Scientist: The target is a sortase from Actinomycetes, and the binder is an 82-residue minibinder.

Target sequence: MASGCSSPSAAPRGGPEPRTAPAPASPSASSSTPSGTPSPSSLPTTPAPSTPSPSTATPRPEPRRAFLTVPRLGLRDFPVVHYRGSPDDAAGTALQNDGSLASPRGPGGGVAAGEVGNHIVTGHRLSSTQPFRYLPSLPRGSRVLVRVGDTVHVYEVRRTRWTSFRSEDSLAAQRAPVPGRPGVEARRAMITLSTCATLEDHAAGNYWADEFDNPEHRIDKIGVLVASRPA

Starting binder sequence: GREPEFKKFIGEFRQALADYQEVVRQFLDQLPGALRSSGVDRRAFFASYAILLTRAYDDLDNAFLDIAQEQQYDLEDEADAN

What does the site look like?

Colleague: It is rich in arginine. The target's strands present Arg159, Thr160, Trp162 and His217, its loops add Arg140, Arg181, Arg187 and Arg188, and a helical patch carries Glu200, Asp201, Ala203 and Ala204. The binder meets it mainly through its second helix. All the structures and binding effects we discuss are computed, not measured.

Scientist: What's the binding verdict on Asn62Ile in the binder?

Colleague: Unfavorable: much weaker predicted binding, so the starting design remains the current lead. Asn62, in the second helix, rests against target Arg159 and hydrogen-bonds to the backbone of Thr160. Isoleucine's side chain cannot make that bond, which may explain the loss, though the variant cannot be placed reliably.

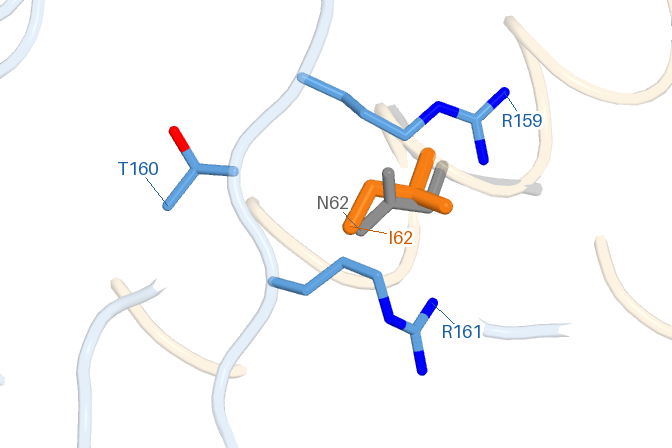
Asn62Ile laid onto the earlier pose near target Arg159, Thr160 and Arg161, with the old side chain gray, the new one orange and target residues blue. Here and below, any dashes link polar atoms that lie close in one sampled model; some don't hold up in repeat predictions, and the text doesn't count them.

Scientist: If Ile51Val goes in, what happens to binding?

Colleague: Predicted binding increases greatly, and this becomes the current lead. In the second helix, Ile51 touches target Ser26, Ser28 and Glu200, whereas valine sits against Glu200 and Ala204. The binder shifts, and its Arg55 loses a hydrogen bond to target His217. The smaller side chain may let it settle better against the helical patch.

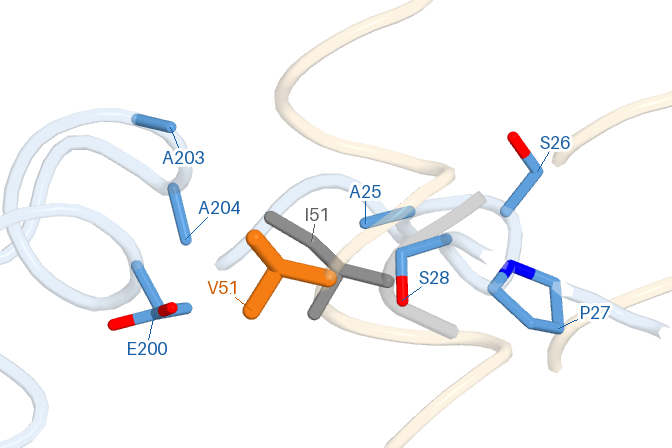
Ile51Val with target Ser26, Ser28, Glu200 and Ala204.

Scientist: Would the Ala50Glu variant bind less well than the current lead?

Colleague: No, it is predicted to bind about as well, and alanine stays. Neither residue keeps a steady contact with the target. The pose moves and binder Tyr73 gains a backbone hydrogen bond to target Arg187, without evident benefit.

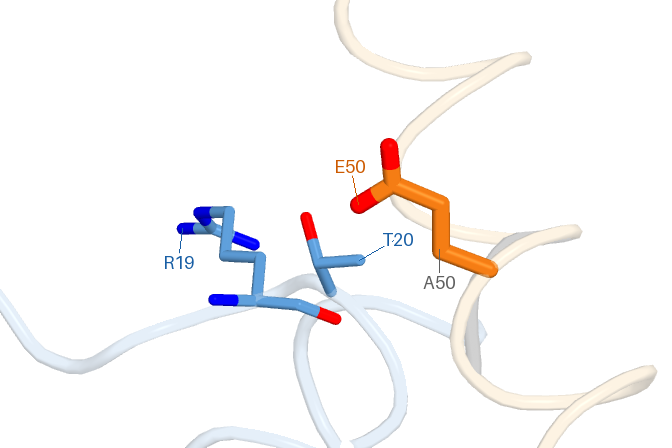
Ala50Glu near target Arg19 and Thr20, with the old binder laid onto the new pose.

Scientist: What's the verdict on Val51His?

Colleague: Unfavorable: far weaker modelled binding, so valine stays. Histidine touches target Leu199, Glu200 and Ala203 but not Ala204. As the binder moves, its Asp58 stops packing against target Trp162, and its Glu76 loses a salt bridge to target Arg188. The ring seems too bulky here, disturbing even distant contacts.

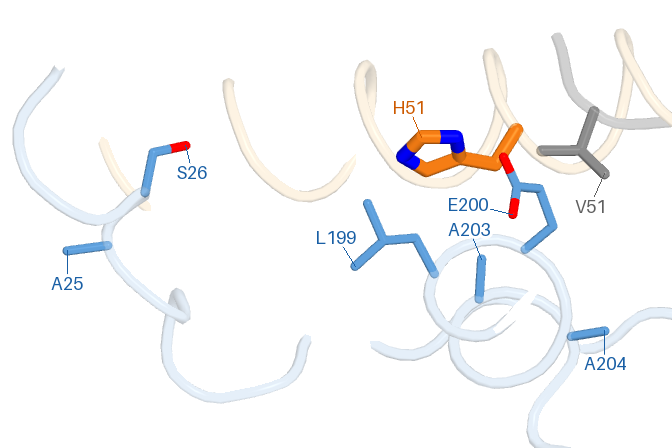
Val51His with target Leu199, Glu200, Ala203 and Ala204.

Scientist: Suppose Arg2His, Ser48Lys and Asp74Ala go in together. What happens?

Colleague: Computed binding increases, and all three carry forward. In the first helix, Arg2 sits near the like charge of target Arg187, while histidine has no steady contact. In the second, Ser48 only grazes target Ala203 and Ala204, whereas lysine packs against Ala204. Position 74 has no lasting contact either way, and binder Gln69 gains a hydrogen bond to target Arg181. Less repulsion or better packing could help, but no single swap can take the credit.

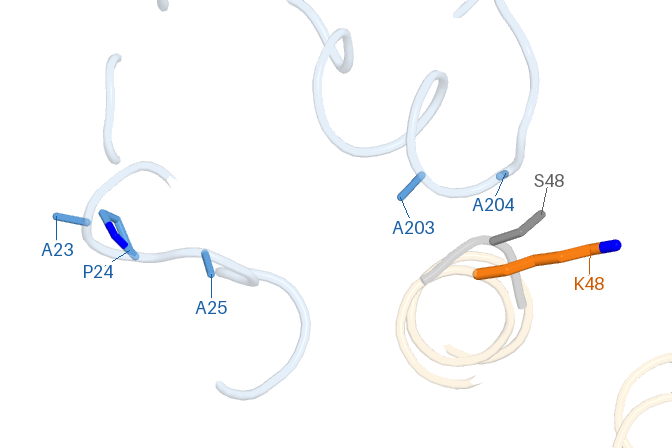
Ser48Lys with target Pro24, Ala203 and Ala204.

Scientist: Would Ala47Ser bind less well than this lead?

Colleague: No, about as well by prediction, and it isn't kept. Both small residues just brush target Ala203 from the second helix, so the added hydroxyl apparently finds little to do.

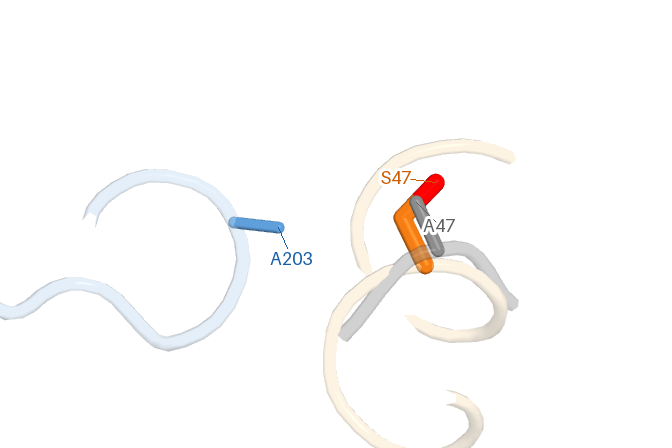
Ala47Ser beside target Ala203.

Scientist: What's the verdict on Phe9Leu, in the first helix?

Colleague: Favorable: stronger predicted binding, making it the current lead. Both side chains lie against target Arg181, but the pose adjusts. Binder Glu5 gains a salt bridge to that arginine, binder Asp66 packs against it, and binder Arg55 meets target His217. The smaller leucine may allow a closer fit around Arg181.

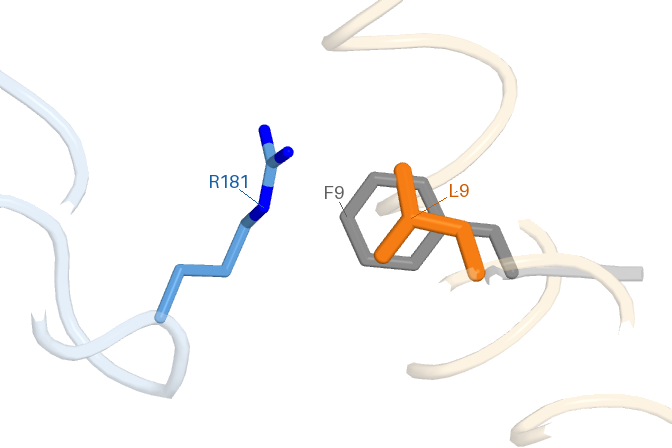
Phe9Leu beside target Arg181.

Scientist: What happens to binding with Leu52Phe?

Colleague: It is expected to stay put, so leucine remains. Leu52, in the second helix, hardly reaches target Ala204. Phenylalanine does pack there, with a shift in pose, but the added contact brings no clear advantage.

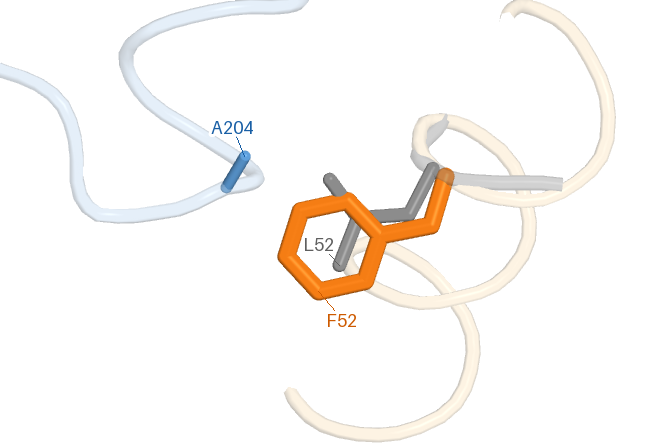
Leu52Phe beside target Ala204.

Scientist: Would a design with Leu65Phe, Glu70Asp and Glu76Gln bind less well?

Colleague: Yes, less well in the prediction, so these second-helix swaps are dropped. Phe65 keeps leucine's contact with target Arg159 and adds Pro44, while Asp70 still pairs with target Arg181. Neutral Gln76, however, gives up the salt bridges to target Arg187 and Arg188. Binder Leu9 also loses its packing with target Arg181, Asp66 its bridge to Arg159, and Tyr73 its backbone bond to Arg187. The missing charge is a plausible cause, but it isn't isolated.

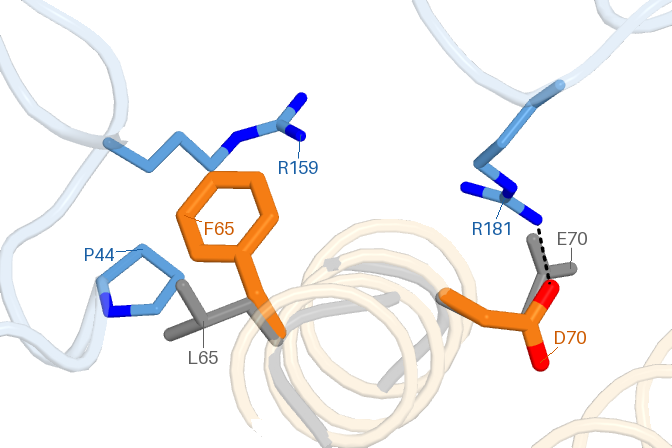
Leu65Phe and Glu70Asp near target Pro44, Arg159 and Arg181, with the old binder laid onto the new pose.

Scientist: What's the binding verdict on Lys48Asn?

Colleague: Indifferent: no real predicted change, and lysine stays. The pose shifts, but asparagine also rests against target Ala204, suggesting that this contact needs neither lysine's length nor its charge.

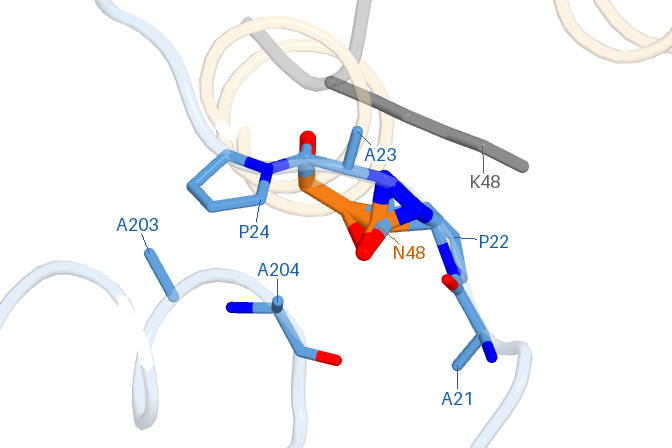
Lys48Asn with target Pro24, Ala203 and Ala204.

Scientist: And if Arg55Met is introduced?

Colleague: Modelled binding holds level, so the lead is unchanged. From the second helix, Arg55 lies against target Trp162 and His217 and forms a salt bridge with Asp201. Methionine keeps the ring contacts without the bridge, so a long, flexible side chain may matter more here than charge.

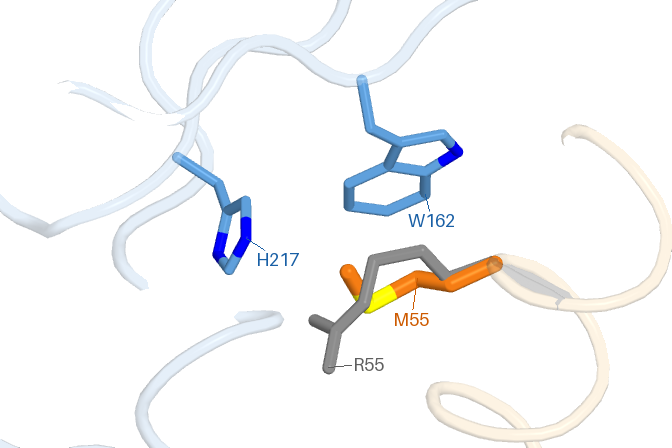
Arg55Met near target Trp162 and His217, with the old binder laid onto the new pose.

Scientist: Would Tyr73Glu bind less well than the current lead?

Colleague: No, it is computed to bind about as well, and tyrosine stays. Late in the second helix, glutamate still packs against target Arg187, trading a backbone hydrogen bond for a salt bridge. Binder Gln69 switches its hydrogen bond from target Arg181 to Arg188, while binder Glu76 loses its bridge to Arg188. The gains and losses may cancel.

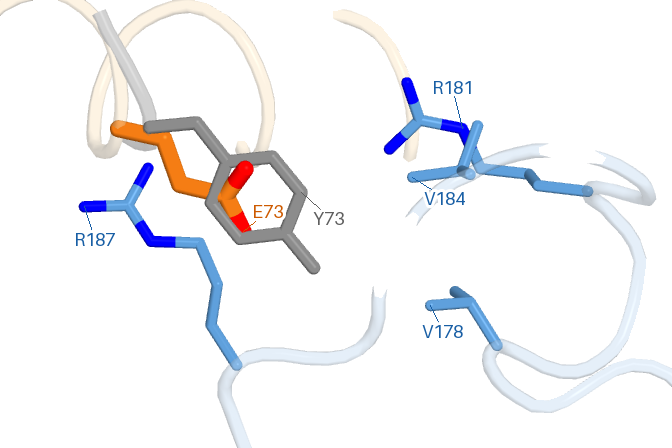
Tyr73Glu with target Arg181, Val184 and Arg187.

Scientist: What's the verdict on Ala44Gln, Lys48Tyr and Val51Lys together?

Colleague: Unfavorable: weaker predicted binding, so none is kept. Gln44 loses alanine's faint touch on target Ala203, and Tyr48 keeps the contact with target Ala204. Lys51 still packs against target Glu200 and adds a salt bridge, while binder Tyr73 picks up target Val184. These contacts don't explain the loss, although extra bulk at 51 would fit the isoleucine and histidine results.

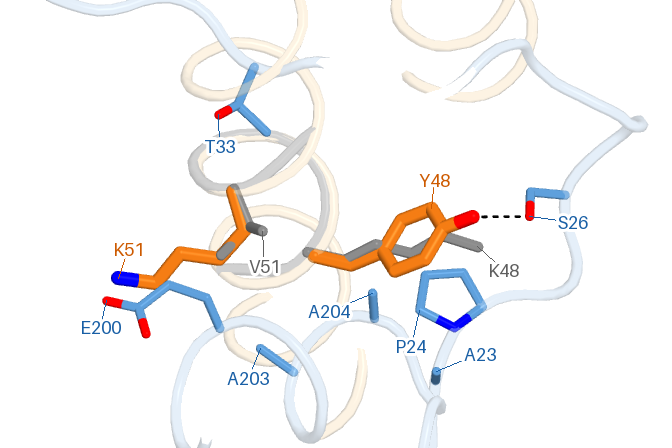
Lys48Tyr and Val51Lys near target Glu200, Ala203 and Ala204, with the old binder laid onto the new pose.

Scientist: Suppose Ala47Val, Asp66Gln and Glu76Tyr go in. What happens?

Colleague: Predicted binding decreases sharply, and the lead stands. In the lead, Ala47 skims target Ala203, Asp66 pairs with target Arg159, and Glu76 with target Arg187 and Arg188. The variant has no dependable pose. Removing acids that face arginines probably hurts, though the swaps' effects can't be separated.

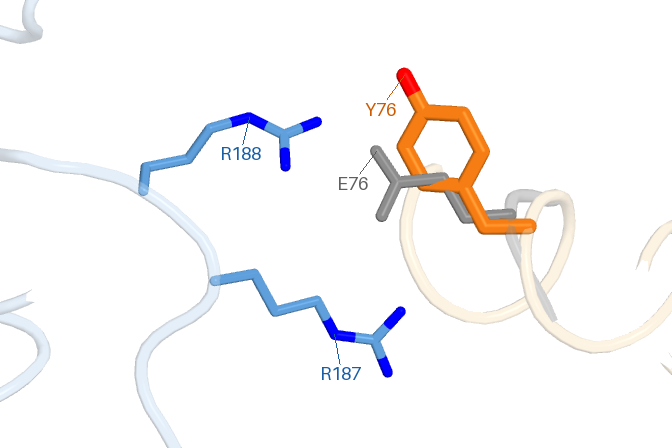
Glu76Tyr laid onto the earlier pose near target Arg187 and Arg188.

Scientist: Would Asn82Gln bind less well?

Colleague: No, about as well by computation, and it isn't adopted. This residue ends the binder's terminal loop, where neither amide holds a contact with the target.

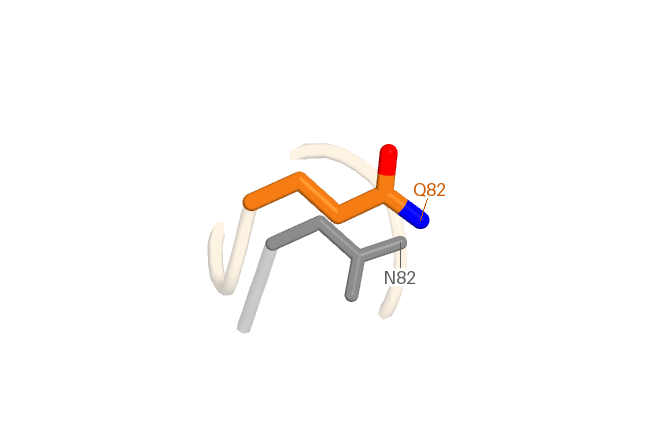
Asn82Gln, with no target residue close enough to be drawn.

Scientist: What's the verdict on Glu5Asp, Asn62Ser and Asp66Glu?

Colleague: Unfavorable: much weaker expected binding, so the lead stays. Asp5 scarcely reaches target Arg181, where glutamate forms a salt bridge. Ser62 loses asparagine's hydrogen bonds to target Arg159 and the Thr160 backbone, although Glu66 bridges both target Arg159 and Arg181. The binder shifts, rearranging its bonds around target Arg187 and Arg188. Lost reach at 5 and 62 may be responsible, since even similar side chains need the right length to meet their partners.

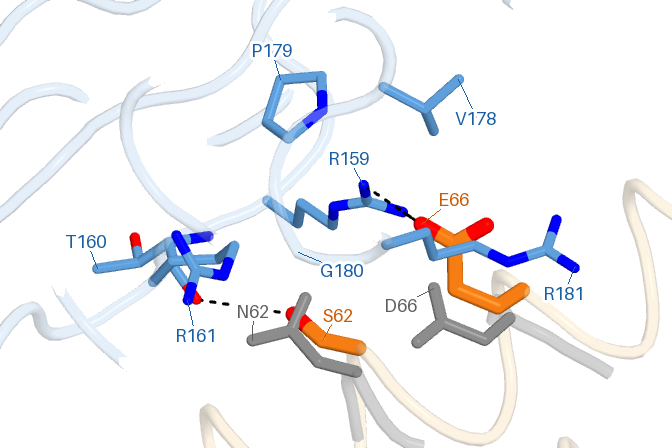
Asp66Glu and Asn62Ser with target Arg159, Thr160, Arg161 and Arg181.

Scientist: What happens with Arg55Val, Asp66Leu and Tyr73Arg?

Colleague: Computed binding falls steeply, and none carries forward. With no trustworthy pose, I can only reason from the lead's contacts. Val55 may be too short to cover target Trp162 and His217, Leu66 cannot form a salt bridge with target Arg159, and Arg73 would put positive charge beside target Arg187. Any of these could contribute.

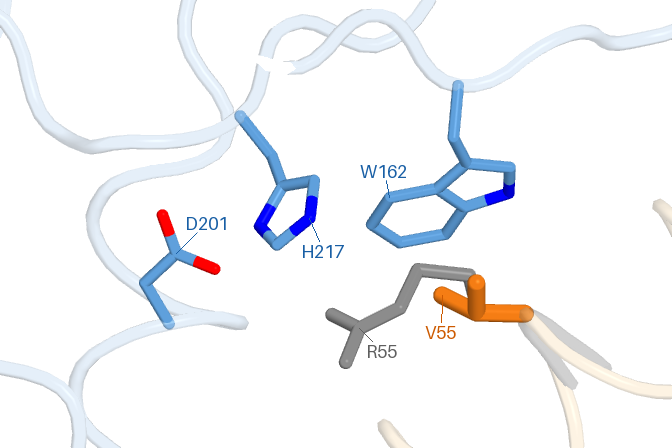
Arg55Val laid onto the earlier pose near target Trp162, Asp201 and His217.

Scientist: Which design is best overall?

Colleague: The one carrying Arg2His, Phe9Leu, Ser48Lys, Ile51Val and Asp74Ala. It is predicted to bind far better than the start, with a confidently modelled interface.

Its sequence is: GHEPEFKKLIGEFRQALADYQEVVRQFLDQLPGALRSSGVDRRAFFAKYAVLLTRAYDDLDNAFLDIAQEQQYALEDEADAN

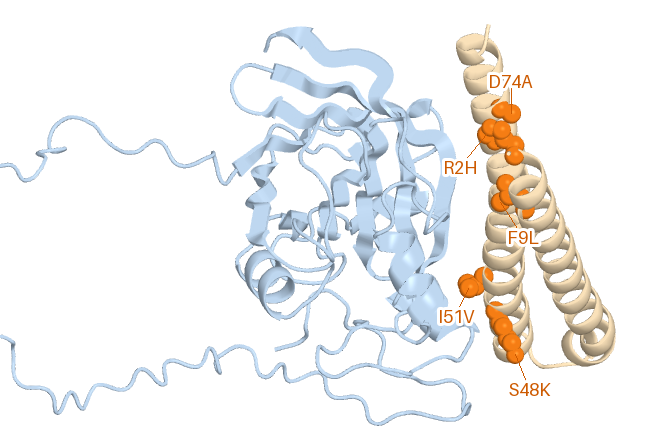
The whole final complex, with the target pale blue, the binder pale orange and side chains that differ from the start as orange spheres.

Scientist: So what does this target want from a binder?

Colleague: The predictions favor an acidic face toward its arginines. Binder Asp61 pairs with target Arg140, Asp66 with Arg159, Glu5 and Glu70 with Arg181, Glu76 with Arg187 and Arg188, and Asp77 with Arg187. Hydrogen bonds join binder Asn62 to target Arg159 and Thr160, Asp58 to Trp162, and Gln69 to Arg181, though several of these positions are never varied alone.

For packing, they favor compact valine at binder position 51, leucine over phenylalanine at 9, and a long side chain, arginine or methionine, at 55. Positions 47, 48, 50, 52, 73 and 82 each tolerate a single swap without clear gain. The predictions argue against bulk at 51 and against losing Asn62's hydrogen bonds. Less certainly, because those swaps come in groups, they also discourage neutralizing Asp66 or Glu76 and placing positive charge near target Arg187.